# An antibody Fv against Shewanella FliT, substitution by substitution

The binder covers a helical surface of Shewanella FliT, the flagellar chaperone for FliD. On this surface, exposed leucines and valines lie among glutamates, glutamines and asparagines, offering both nonpolar packing and polar partners.

Target sequence: MKQLNELNELNITLSDTLNQLTRIPAEYPQTDELVSNLQVLVGERQLLLNVLVADASMTDADYLQCQLDLTKEFTIKANHIMADRQALLHAGSKNKRQISVYETIDSNR

Starting Fv: VH: QVQLQESGPGLVKPSETLSLTCTVSGFSSSRGLWHWVRQAPGKGLEWLGVISHKGWKLYNTPFTSRLTISVDTSKNQFSLKLSSVTAADTAVYYCARNWGPNRYHWGQGTLVTVSS VL: EIVLTQSPDFQSVTPKEKVTITCRASQSVGYNLHWYQQKPDQSPKLLIKHASTLVSGIPSRFSGSGSGTDFTLTINSLEAEDAATYYCQQSEGLAWTFGQGTKLEIK

Residues are numbered sequentially along each chain, not by an antibody scheme. All structures and changes in binding described here are computed predictions, not measurements.

At the start, the heavy-chain loops reach target E6 and L10 and the stretch from V35 to V51. The light chain shares the middle of that stretch and extends to target M82, A83 and Q86. Each mutant is built from, and compared with, the current lead, the best design so far.

## 1. Heavy-chain W99D

With W99D in place, the binder is predicted to outperform the starting design, and the substitution is kept. The tryptophan in CDR-H3 only grazes target S36, N37 and V40, and the aspartate likewise only brushes S36 and V40. No new contact explains the gain, though shedding a bulky, little-used ring may let the loop settle more easily.

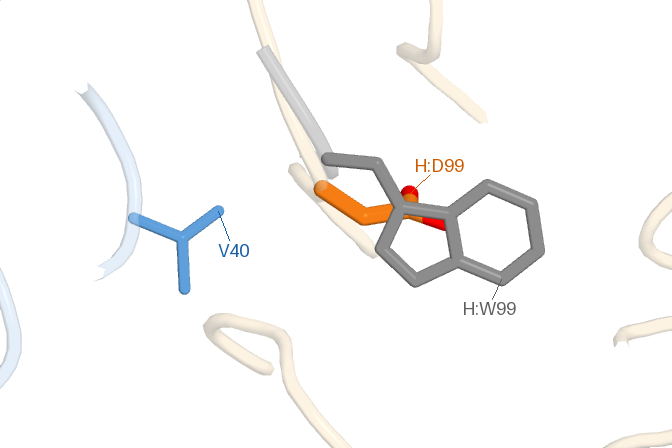
Heavy-chain W99D beside target V40, with the old side chain in gray, the new one in orange and the target in blue. These views use one predicted model apiece and draw its polar contacts as dashes; the text follows the consensus of the predictions, so the two can differ.

## 2. Heavy-chain L33R

The L33R mutant's modelled grip on the target is far looser than before. The CDR-H1 leucine rests against target G43, where the lack of a side chain leaves the helix open to close approach. The mutant cannot be placed reliably on the target, so its contacts are unknown, but a long, charged side chain plausibly fits this spot poorly. Leucine stays.

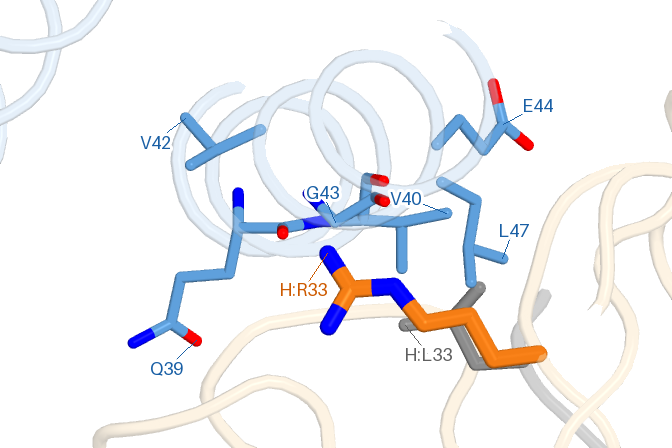
Heavy-chain L33R, laid onto the earlier design's pose, near target V40, G43, E44 and L47.

## 3. Light-chain L94V

For L94V, the prediction is an improvement, and this mutant becomes the current lead. Valine in CDR-L3 keeps the leucine's packing against target G43, Q46 and L47 and adds a backbone hydrogen bond to Q46. Elsewhere, light-chain T53 gains a hydrogen bond to target Q86. The shorter side chain probably lets the loop's backbone draw closer to the helix.

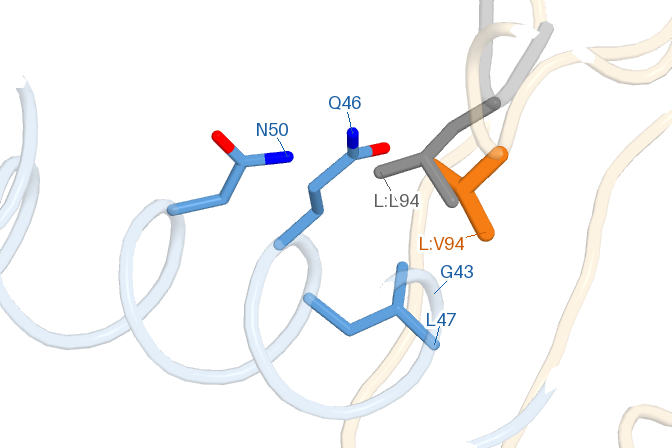
Light-chain L94V with target G43, Q46, L47 and N50.

## 4. Heavy-chain W56L

Carrying W56L, the binder is expected to underperform the current lead. The CDR-H2 tryptophan spreads across target E6, L10, L47, L48 and V51, whereas leucine reaches only L47 and L48. Heavy-chain L33 picks up target V40, and light-chain S91 bonds to target Q39, without making up the difference. This largely nonpolar patch seems to need breadth as well as hydrophobicity, and tryptophan is retained.

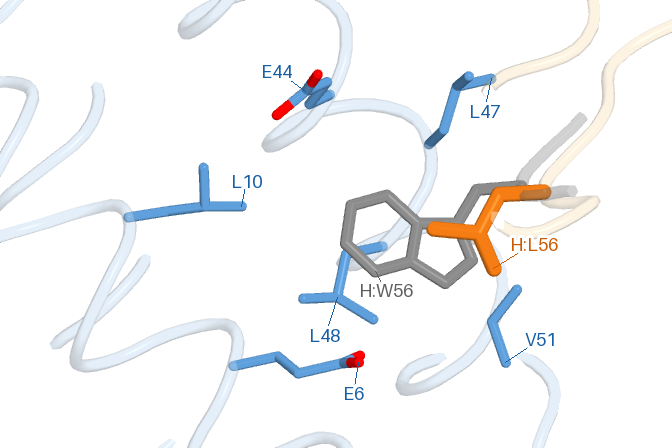
Heavy-chain W56L with target E6, L10, L47, L48 and V51.

## 5. Heavy-chain V50M

The V50M mutant's predicted hold is much weaker than the current lead's, so valine remains. Either residue in CDR-H2 lies against target L47, and the differences appear on the other chain. Light-chain V94 loses its packing with target G43 and its backbone bond to Q46. Light-chain T53 releases target Q86, which now meets light-chain Y31 and G66. The longer methionine may shift the way the whole Fv sits.

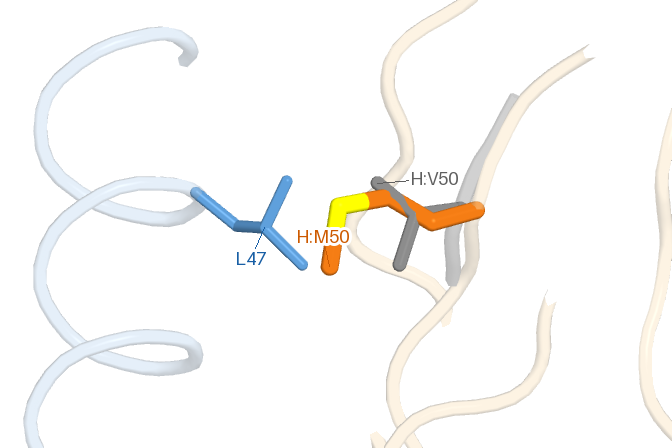
Heavy-chain V50M beside target L47.

## 6. Light-chain Y31I

Y31I amounts to a neutral change in the prediction and is not carried forward. The CDR-L1 tyrosine leans on target A83, while isoleucine merely skims M82, A83 and Q86. Since the packing fades at no clear cost, the ring appears to contribute little at this edge of the site.

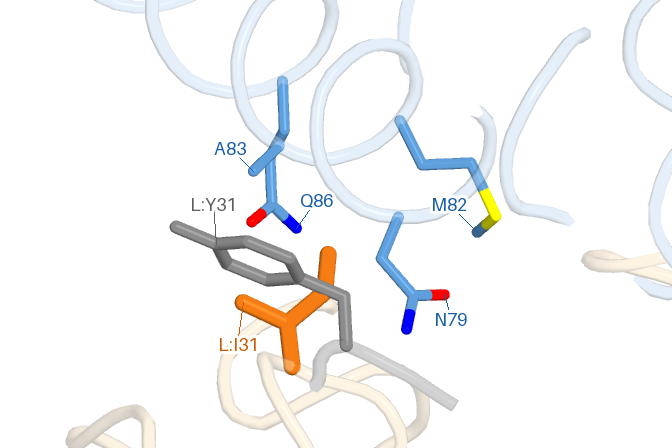
Light-chain Y31I with target N79, M82, A83 and Q86.

## 7. Heavy-chain K57A/light-chain G93E

With K57A/G93E in place, the binder is predicted to surpass the current lead, and both substitutions are kept. Heavy-chain residue 57, in CDR-H2, only brushes target L47 as lysine, and L47 and V51 as alanine. Light-chain residue 93, in CDR-L3, stays at the fringe of target Q46.

The new contacts come from other residues. Heavy-chain L58 settles against target N50, the backbone of heavy-chain P101 hydrogen-bonds to target S36, and light-chain N32 bonds to target N79. The benefit looks indirect and cannot be assigned to either substitution alone.

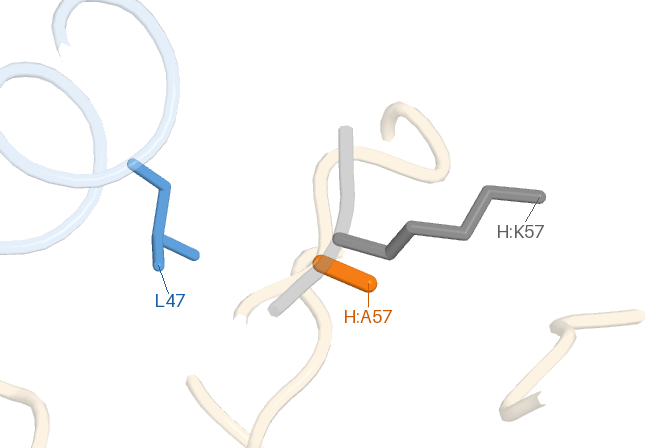
Heavy-chain K57A beside target L47.

## 8. Heavy-chain D99S

The D99S mutant's computed grip is looser than before. In the current lead, the aspartate now sits against target V40, but serine only grazes S36 and V40. Heavy-chain P101 loses its backbone bond to target S36, and heavy-chain R103 and L58 lose their packing with target S36 and N50, respectively. Aspartate, which stays, may help hold CDR-H3 in shape.

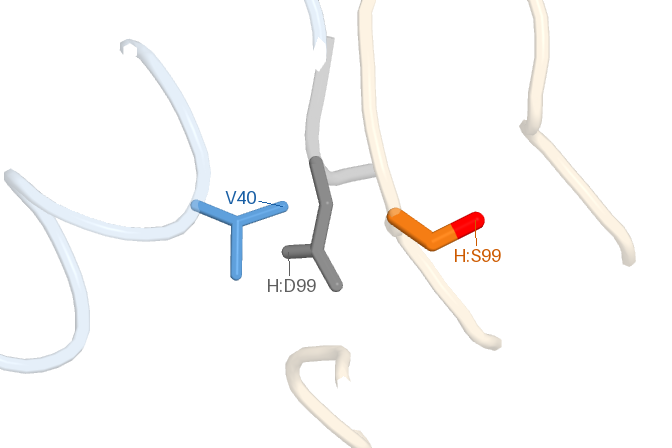
Heavy-chain D99S beside target V40, with the old binder laid onto the new pose.

## 9. Light-chain E92N

The modelled verdict on E92N is no real change, and the current lead stands. Glutamate and asparagine at this CDR-L3 position both hydrogen-bond to target N79, suggesting that the contact needs no charge. Meanwhile, heavy-chain N102 gains a bond to target D32 as heavy-chain P101 loses its bond to target S36.

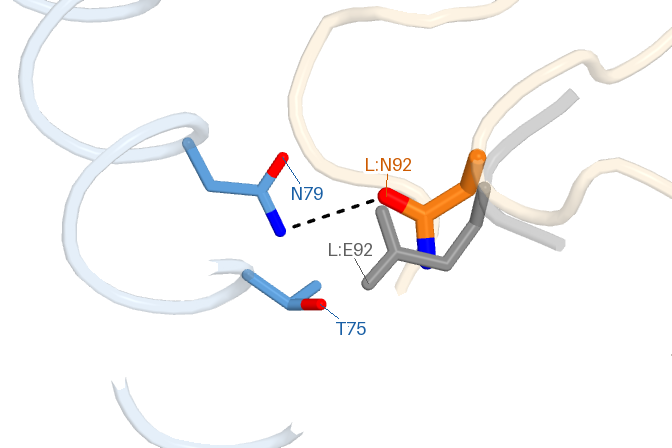
Light-chain E92N with target T75 and N79.

## 10. Heavy-chain V50I

With V50I, the binder is expected to match the current lead, and valine is retained. Isoleucine still meets target L47. Heavy-chain L33 gains packing with target V40, while hydrogen bonds to target S36 and N79 drop out. Unlike methionine, isoleucine shares valine's compact, beta-branched shape, which may be why it is tolerated.

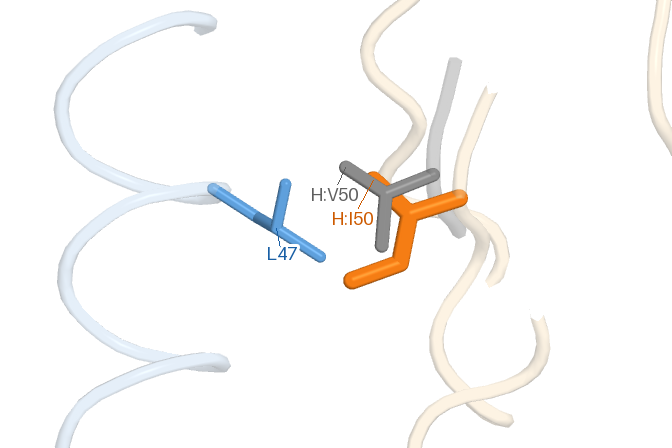
Heavy-chain V50I beside target L47.

## 11. Heavy-chain D99T

The D99T mutant is predicted to hold the target less tightly and is set aside. Threonine, like serine, makes only glancing contact with target S36 and V40. Heavy-chain P101 again loses its bond to target S36, and heavy-chain R103 gives up both packing with target S36 and a hydrogen bond to N37. Being small and polar seems insufficient here, so the carboxylate itself may organize the loop.

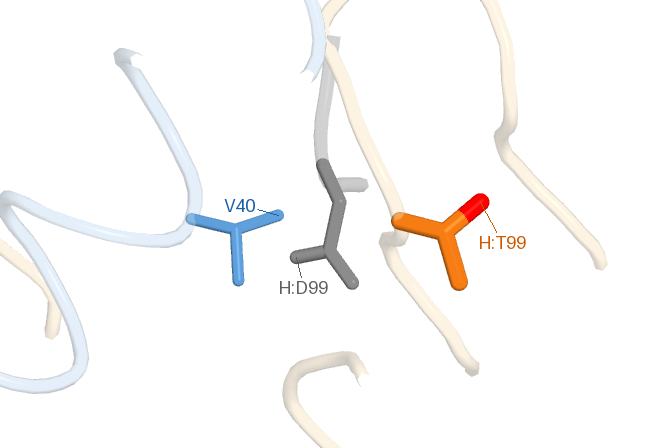
Heavy-chain D99T beside target V40, with the old binder laid onto the new pose.

## 12. Heavy-chain L58D

For L58D, the computed result is neutral, and leucine stays. The CDR-H2 leucine lies against target L47 and N50, and aspartate trades that packing for a hydrogen bond to N50. Light-chain N32 and E92 lose their bonds to target N79. A position on the border of nonpolar and polar surface can apparently use either chemistry.

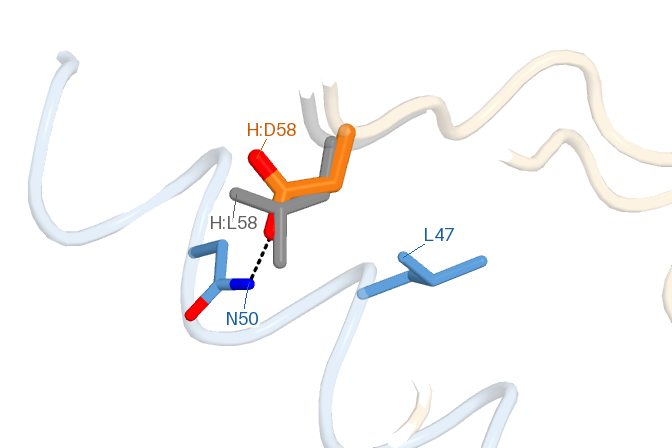
Heavy-chain L58D with target L47 and N50.

## 13. Light-chain H50T

Bearing H50T, the binder is predicted to perform about as well as the current lead, which is unchanged. The CDR-L2 histidine rests on target M82 and makes a backbone hydrogen bond to Q86, whereas threonine finds no lasting contact. Contacts with target N50 and N79 also lapse, while heavy-chain D99 gains a backbone bond to target S36. Either that gain compensates or the lost contacts carry little weight.

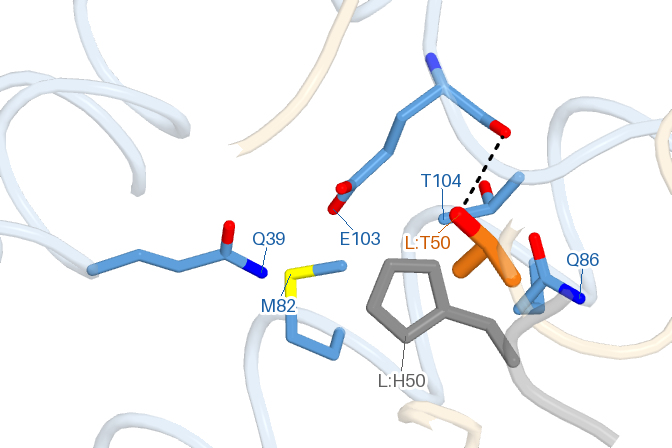
Light-chain H50T with target Q39, M82 and Q86.

## 14. Light-chain V94Y

The V94Y mutant's modelled grip is looser, so valine is kept. Tyrosine still lies against target Q46 and L47 and bonds to the backbone of G43, but valine's backbone bond to Q46 is gone. Farther away, heavy-chain K54 loses its salt bridge to target E6, and heavy-chain W56 shifts from target L10 toward Q3. Both leucine and tyrosine trail valine, which suggests limited room.

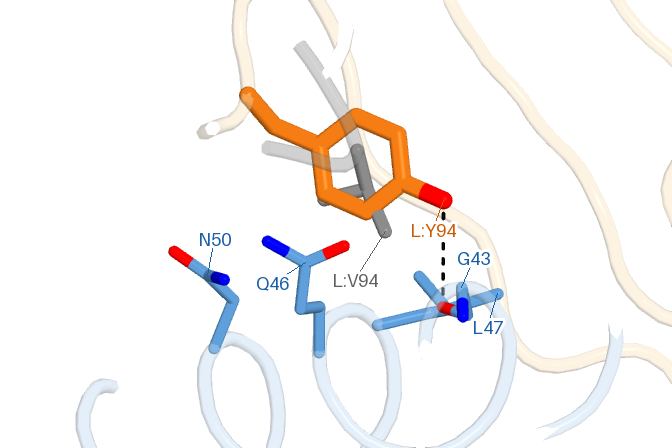
Light-chain V94Y with target G43, Q46, L47 and N50, the old binder laid onto the new pose.

## 15. Heavy-chain L33Y

For L33Y, the prediction is a large setback, and leucine remains. Where leucine meets just target G43, tyrosine covers V40, G43, E44 and L47 and hydrogen-bonds to the backbone of V40 and E44. However, heavy-chain V50, D99 and P101 lose their packing with target L47, V40 and V35, respectively. The ring probably acts as a wedge, gaining contacts at its neighbors' expense, and excess size would also fit the result with arginine.

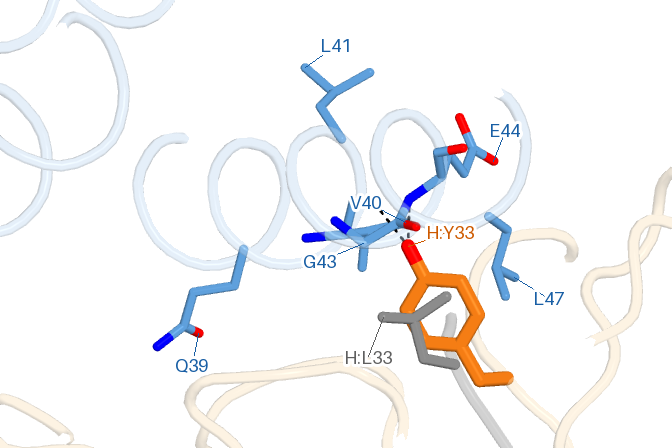
Heavy-chain L33Y with target V40, G43, E44 and L47.

## 16. Heavy-chain G100A

With G100A in place, the binder is expected to fall short of the current lead. The CDR-H3 glycine makes a backbone hydrogen bond to target Q39, while alanine lacks it and only skims N37 and V40. Heavy-chain L58, D99 and P101 lose packing, although light-chain Y31 and E92 gain contacts. Glycine is retained, and may permit a turn or close approach that a side chain hinders.

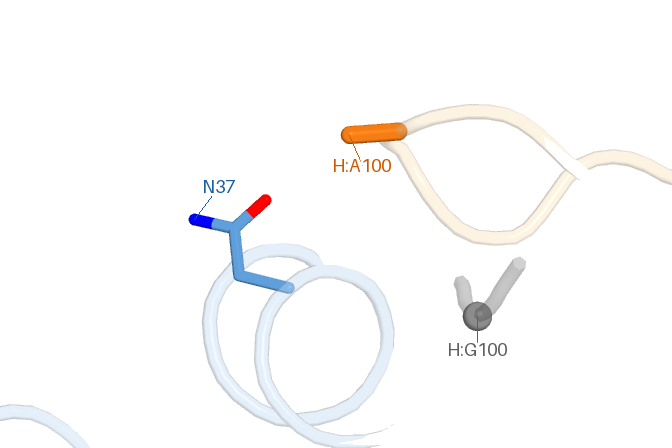
Heavy-chain G100A beside target N37, with the old binder laid onto the new pose.

## 17. Heavy-chain W56Y/G100S

The W56Y/G100S mutant's predicted hold is weaker than before, and neither substitution is kept. Tyrosine hydrogen-bonds to target E6 and lies against Q3, E6, L48 and V51, but gives up the tryptophan's contacts with L10, E44 and L47. Serine bonds to target N37 in place of glycine's backbone bond to Q39. Heavy-chain D99 and P101 lose contacts as heavy-chain R31 and light-chain Y31 gain some. Earlier mutants make both positions suspect, but their effects cannot be separated here.

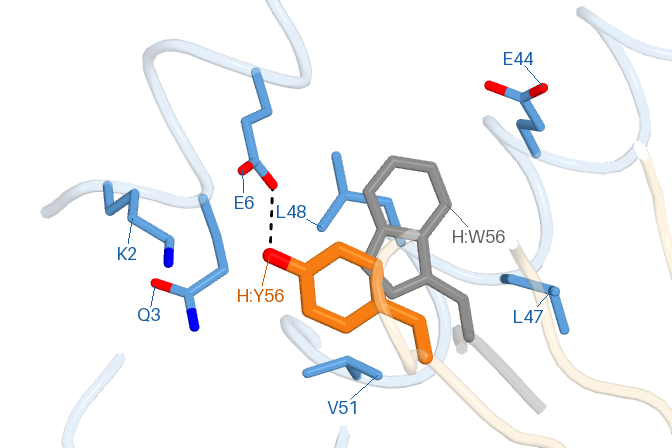
Heavy-chain W56Y with target Q3, E6, E44, L47, L48 and V51.

## The resulting design

The best design overall is mutant 7, which combines heavy-chain K57A/W99D with light-chain G93E/L94V. It is predicted to bind far better than the start, with moderate confidence in the modelled interface.

Final Fv: VH: QVQLQESGPGLVKPSETLSLTCTVSGFSSSRGLWHWVRQAPGKGLEWLGVISHKGWALYNTPFTSRLTISVDTSKNQFSLKLSSVTAADTAVYYCARNDGPNRYHWGQGTLVTVSS VL: EIVLTQSPDFQSVTPKEKVTITCRASQSVGYNLHWYQQKPDQSPKLLIKHASTLVSGIPSRFSGSGSGTDFTLTINSLEAEDAATYYCQQSEEVAWTFGQGTKLEIK

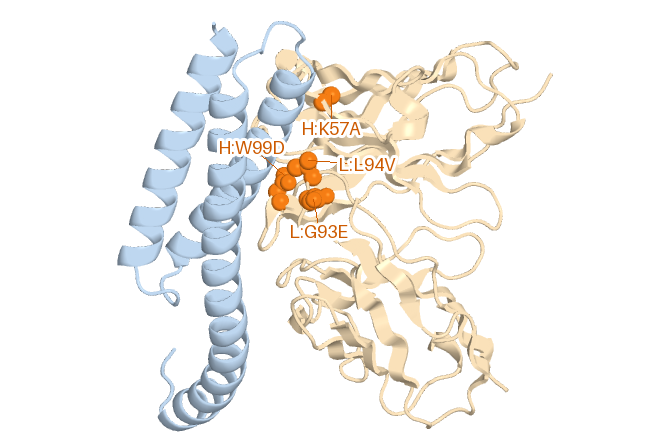
The whole final complex, with the target in pale blue, the binder in pale orange and the side chains that differ from the start as orange spheres.

## What FliT wants from a binder

The predictions favor a close fit along the target's helical stretch from E33 to N50. Around target G43 and L47, they prefer modest aliphatic side chains: leucine at heavy-chain 33, valine or isoleucine at heavy-chain 50, and valine at light-chain 94. The adjoining patch of target L10, L47 and L48 suits the broad ring of heavy-chain W56.

In CDR-H3, the favored pairing is aspartate at heavy-chain 99 and glycine at 100, which appear to position the loop against target V35 to V40. Heavy-chain R31, K54 and R103 form modelled salt bridges with target E44, E6 and E33, respectively, although no mutant tests them directly. Heavy-chain 58 and light-chain 31, 50 and 92 look more forgiving, each accepting the replacement tried.

The predictions argue against long or bulky residues facing target G43 and L47 from the aliphatic positions, a smaller residue at heavy-chain 56, and an added side chain at heavy-chain 100. Above all, they disfavor substitutions that win local contacts while unseating the rest of the interface.